Student: What surface does this 88-residue minibinder cover on its target, ADP-ribose pyrophosphatase from Bacillales?

The target sequence is: MKHLVKVLVLHNNEIVVIEQFRRSLNRRTIELPGGNLNPGEDVVSAAKRELREETGLVCGTLIGLGEYLNTNGTIKVNFFFTKDILEEREQQLDEDEDILVQRHSVAEAFQYVHTGKWEDVRLAMSLYIARSKRLL

The starting binder is: NKYASEIKAFFRIVTEFAEKVEEEEEEDEEEREESLELLKKMFKLLMDLEDEVEEEPDGDDDDRAKDIDKIEKKIEILMKLIQEFLNQ

Tutor: It covers a largely hydrophobic, helical patch formed by target V113, V121, A124, M125 and Y128. Around it lie the target's charged E119, R122 and R131, along with Y68 on a strand and T71 in a loop. The binder's first helix lays F11, T15 and A18 on the patch, with salt bridges from K8, E19 and E22. Its second helix adds F43 and M47, plus polar contacts from D48 and D51. All structures and effects here come from a prediction model, and real binding may differ.

Student: What does the binder replacement M47Q do?

Tutor: Predicted affinity decreases. M47 rests against target Y68, V121 and M125, and with glutamine the binder cannot be placed reliably. A polar amide may be a poorer partner for those residues, at least in this sequence. The starting design remains the incumbent, the best so far, on which each new mutant is built.

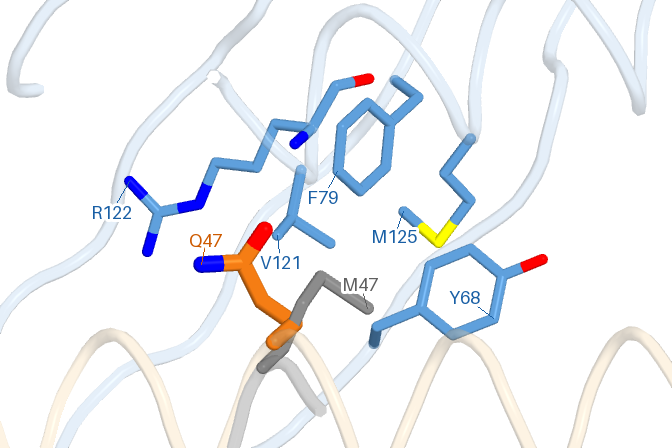
M47Q beside target Y68, V121 and M125, with the old side chain gray, the new one orange and target residues blue. In every panel, a dashed line is a polar contact in that particular model; the text goes by what most predictions agree on, which may be fewer bonds.

Student: How about K44M with M79K?

Tutor: The predicted effect is positive, and both replacements enter the incumbent. Position 44, in the second helix, touches target Y68 as either lysine or methionine, while position 79, in the third, has no lasting target contact either way. An uncharged chain may suit the aromatic ring better, but neither replacement can take the credit alone.

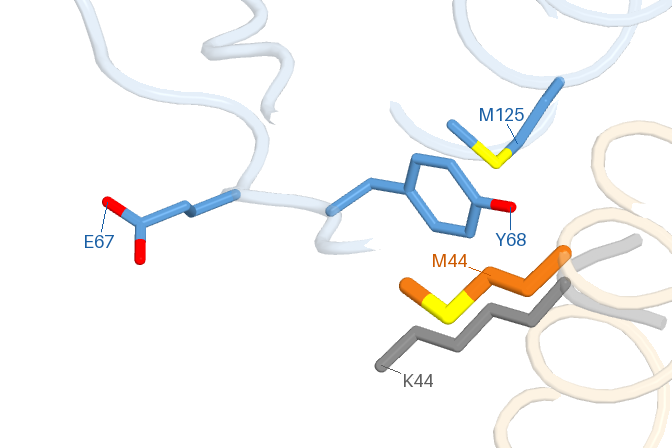
K44M beside target E67, Y68 and M125.

Student: What happens with F11L and F43V together?

Tutor: Predicted affinity decreases sharply. In the incumbent, F11 lies against target E119, V121 and A124, and F43 against M125 and Y128. The mutant has no dependable binding arrangement. Both new side chains are hydrophobic but smaller, so lost coverage of the patch is a plausible cause.

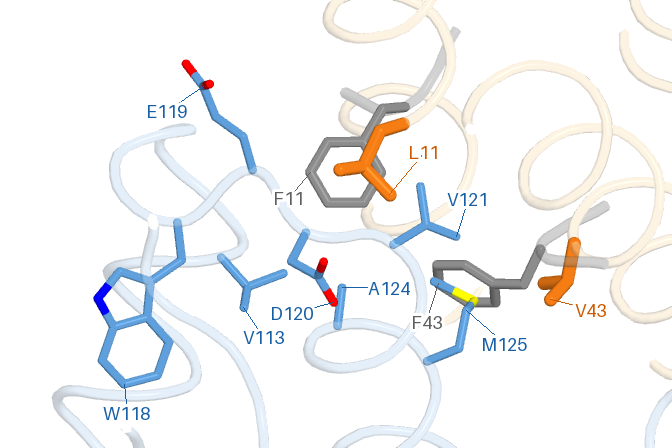
F11L and F43V near target E119, V121, A124 and M125.

Student: And A18Q with E50V?

Tutor: This pair has a negative predicted effect. Binder A18 touches target Y128, and E50, in the second helix, touches target V121. Glutamine may crowd the tyrosine, or branched valine may suit the helix poorly, but the mutant's placement is too uncertain to tell.

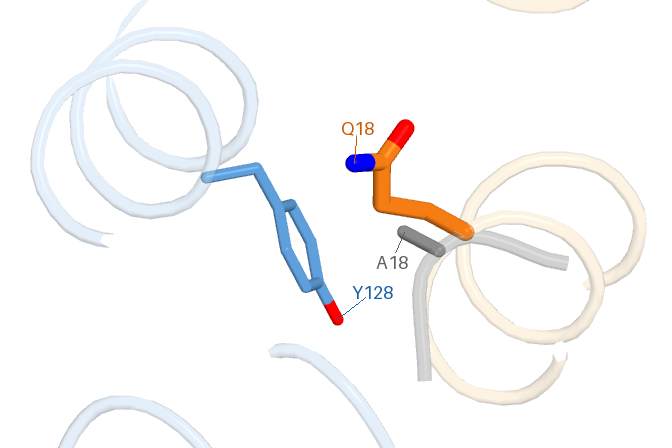
A18Q next to target Y128.

Student: What about T15F alone?

Tutor: The predicted effect is strongly negative. T15 sits against target V113 and Y128, and no convincing complex forms with phenylalanine. Although the surroundings are hydrophobic, they probably lack room for a ring.

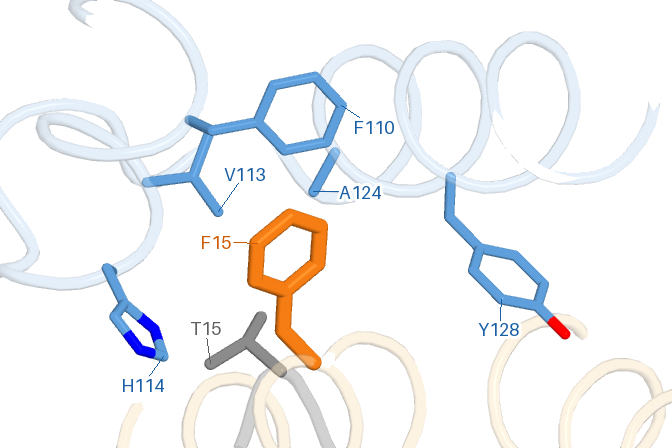
T15F among target V113, A124 and Y128.

Student: How do E19L and L46F fare?

Tutor: Predicted affinity decreases. E19 hydrogen-bonds to target Y128 and forms a salt bridge with R131. Leucine can do neither and touches target H114 instead. Position 46, in the second helix, meets target V121 before and after. Binder T15 gains a backbone hydrogen bond to Y128 and binder E16 a contact with H114, apparently without compensating. The lost glutamate bonds are a likely cause, though L46F may contribute.

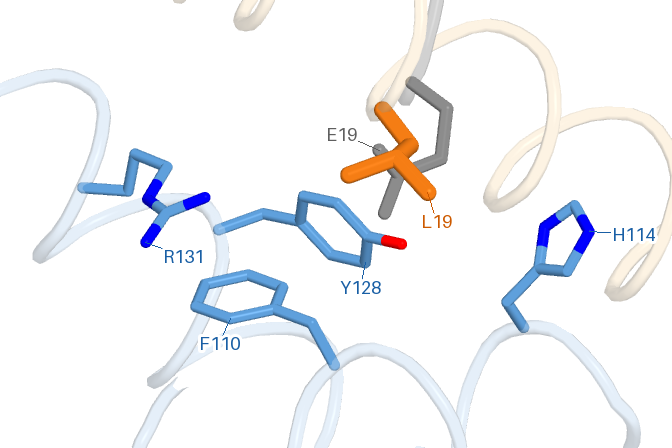
E19L with target H114, Y128 and R131.

Student: What comes of M44L with M47Y?

Tutor: A large decrease in predicted affinity. Both methionines touch target Y68, and M47 also reaches V121, R122 and M125. The mutant's contacts cannot be trusted. A rigid tyrosine may not fit where methionine can bend, although the leucine could also matter.

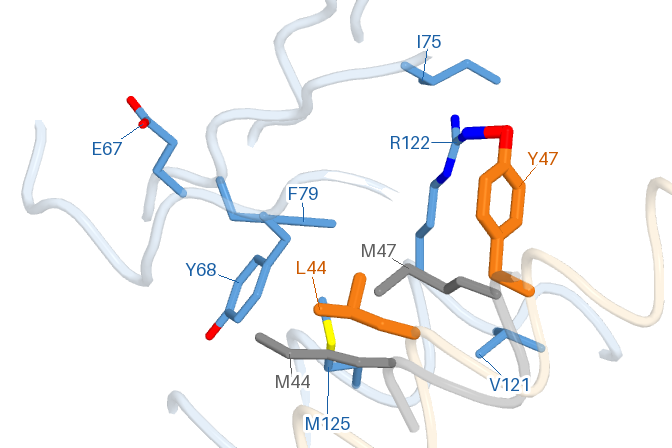
M47Y and M44L near target Y68, V121, R122 and M125.

Student: And F11Y combined with L46F?

Tutor: The predicted effect is strongly negative. Binder F11 and L46 both meet target V121, and enlarging them leaves no well-defined complex. The added hydroxyl might be buried without a partner, or the new ring might crowd the valine.

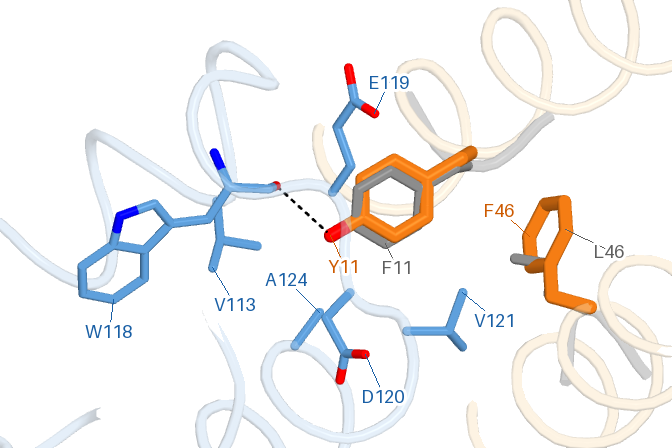
F11Y and L46F around target E119, V121 and A124.

Student: What do M47F and K70N do?

Tutor: They decrease predicted affinity. Binder K70, in the third helix, only grazes target N72, whereas M47 is well embedded in the interface. That points tentatively to a poor fit for phenylalanine, but there is no reliable mutant structure to confirm it.

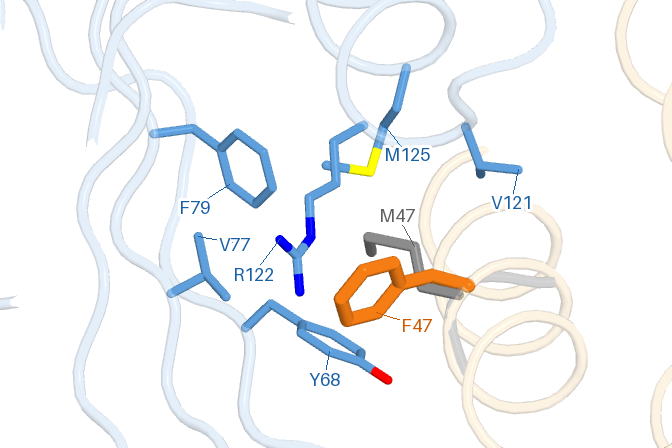
M47F among target Y68, F79, V121 and M125.

Student: What does M47Q do now that the incumbent carries M44 and K79?

Tutor: Predicted affinity is about unchanged. Glutamine keeps target V121 and R122 but loses Y68 and M125. Elsewhere, binder F43 gains a contact with V121, while D48 loses its hydrogen bond to target Y68 and D51 its contact with target I75. The contacts do not explain why glutamine is tolerated this time. The incumbent keeps methionine.

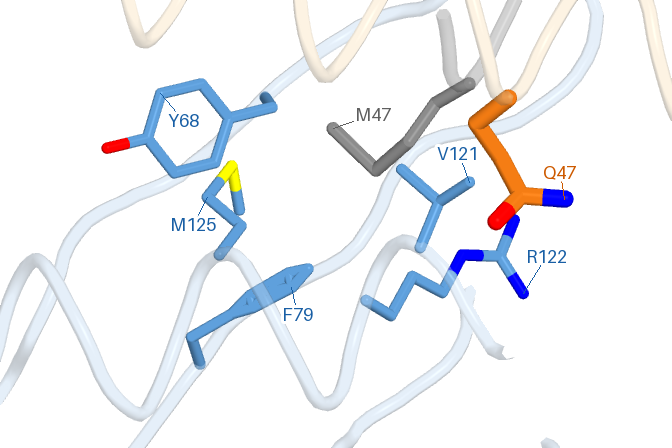
M47Q with target Y68, V121, R122 and M125.

Student: How about E16P?

Tutor: Predicted affinity decreases greatly. E16 merely brushes target H114, yet with proline the binder has no clear position on the target. Proline lacks the backbone hydrogen needed for helical bonding, so it probably distorts the first helix, which carries F11, T15 and E19.

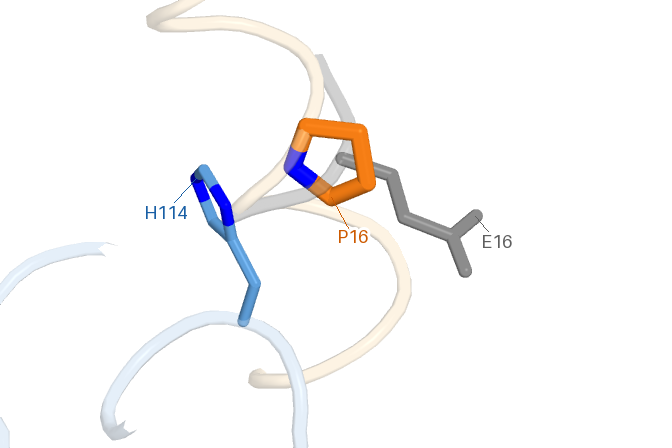
E16P near target H114.

Student: What about F11W with L46D?

Tutor: Their predicted effect is strongly negative. The original side chains share target V121, and no credible binding mode emerges for the new ones. Tryptophan may be too bulky, while aspartate brings a negative charge toward a hydrophobic spot near target E119 and D120. Either could be responsible.

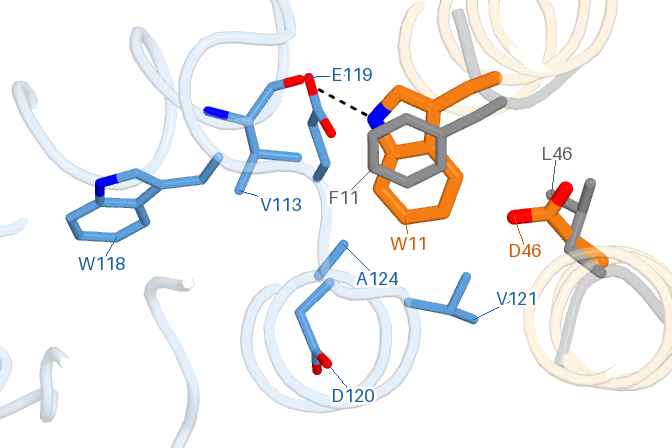
F11W and L46D beside target E119, D120 and V121.

Student: And E22A?

Tutor: The predicted effect is roughly neutral, so the incumbent stays. Alanine still touches target R131 but gives up the salt bridge. That bridge seems dispensable, perhaps because binder E19 also pairs with this arginine.

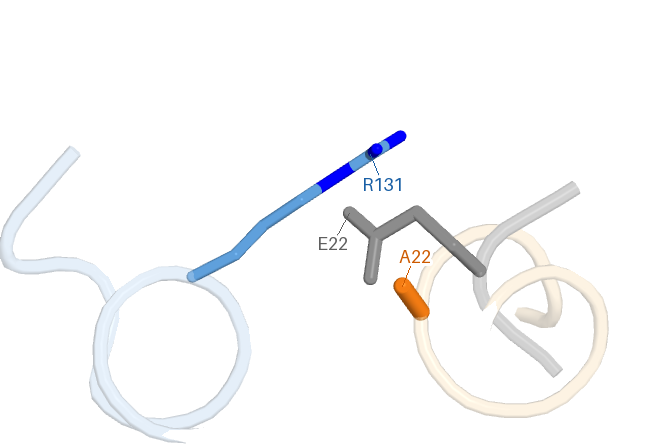
E22A next to target R131.

Student: What happens with D48P?

Tutor: There is a steep decrease in predicted affinity. D48 hydrogen-bonds to target Y68 and T71 and rests against N70, whereas the mutant cannot be positioned with any certainty. Proline removes the carboxylate and probably bends the second helix, and these two costs cannot be separated.

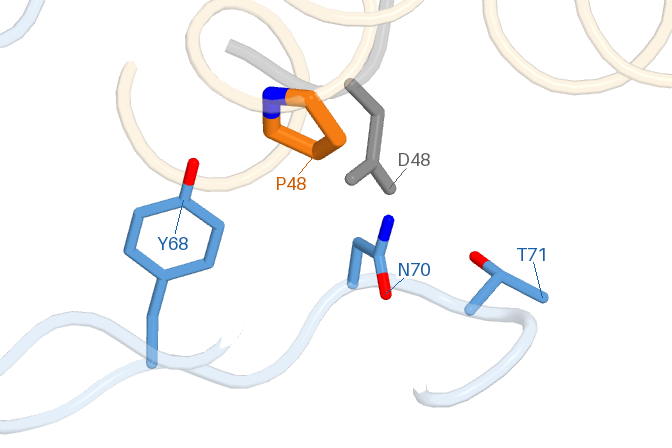
D48P with target Y68, N70 and T71.

Student: How does E50Q fare?

Tutor: Predicted affinity increases greatly. Glutamine keeps the contact with target V121 and adds hydrogen bonds to the backbone of E119 and V121. Its amide can donate hydrogen bonds, which a charged glutamate cannot, and it probably also relieves repulsion near target E119 and D120. Binder F11 gains a contact with D120, while binder D51 loses one with target I75. E50Q joins K44M and M79K in the incumbent.

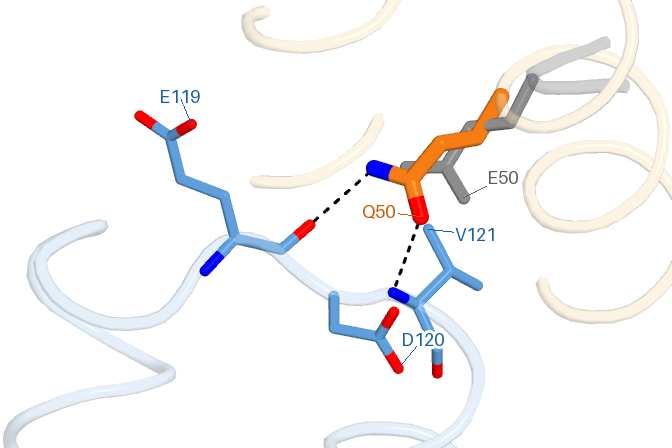
E50Q beside target E119, D120 and V121.

Student: With Q50 in place, what does M47Q do?

Tutor: Here the predicted effect is strongly negative. M47 now lies against target F79, V121 and R122. Glutamine keeps the last two and hydrogen-bonds to the R122 backbone, but loses F79. Binder K40 picks up target I129, and F11 loses target D120. The new bond may not repay the lost hydrophobic contact. Evidently the cost of this replacement depends on the rest of the binder.

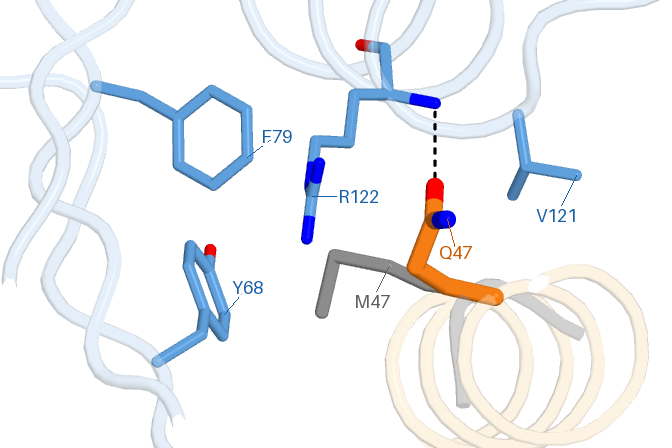
M47Q among target Y68, F79, V121 and R122.

Student: What about K8R?

Tutor: Predicted affinity holds about level. The lysine's salt bridge with target E119 gives way to a glancing arginine contact, and binder F11 loses target D120. Neither interaction appears decisive, and K8 is retained.

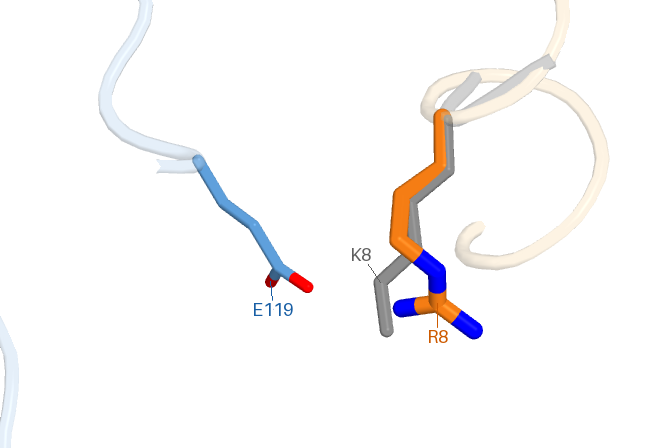
K8R near target E119.

Student: And E27I?

Tutor: It has no appreciable predicted effect and is not kept. Position 27 lies in a binder loop, where neither side chain engages the target consistently. The contact between binder F11 and target D120 again disappears without evident cost.

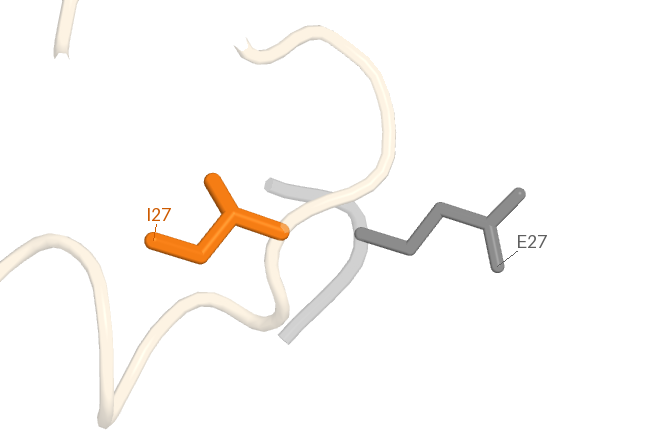
E27I, with no target residue close enough to be drawn.

Student: What does L45Y do?

Tutor: It leaves predicted affinity much the same, so the incumbent stands. L45, in the second helix, has no persistent target contact, while tyrosine reaches target T71. Binder F11 trades target D120 for V113, F43 gains target A124, and R32 loses its hydrogen bond to the backbone of target S132. New contacts do not necessarily bring a net gain.

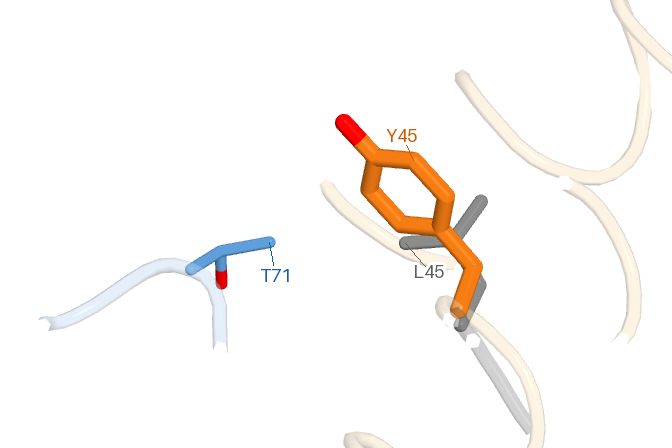
L45Y next to target T71.

Student: Which design is best overall?

Tutor: The one carrying K44M, E50Q and M79K. Its predicted affinity is far above that of the start, and its interface is modelled with confidence.

Its sequence is: NKYASEIKAFFRIVTEFAEKVEEEEEEDEEEREESLELLKKMFMLLMDLQDEVEEEPDGDDDDRAKDIDKIEKKIEILKKLIQEFLNQ

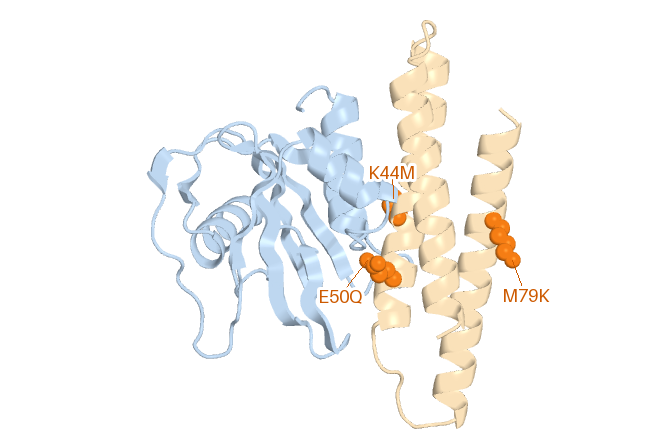
The whole final complex, with the target pale blue, the binder pale orange and the side chains that differ from the start as orange spheres.

Student: So what does this target want from a binder?

Tutor: The predictions favor two intact helices with closely fitted side chains over the hydrophobic patch. That means phenylalanine at binder positions 11 and 43, leucine at 46, and small residues at 15 and 18 facing target Y128, though of these only position 15 is tested alone. Flexible methionine is the most dependable choice at 47, and methionine at 44 is favored in company with K79.

Among polar positions, the clearest preference is for glutamine at 50, a neutral hydrogen-bond donor facing the target backbone at E119 and V121. The predictions also support keeping E19 opposite target Y128 and R131, and D48 opposite target T71, though less directly. Binder positions 8, 22, 27 and 45 tolerate the replacements tried.

They disfavor proline within the contacting helices, a ring at 15, and the combinations that put a ring at 47, resize F11 and F43, or add bulk or charge at 46.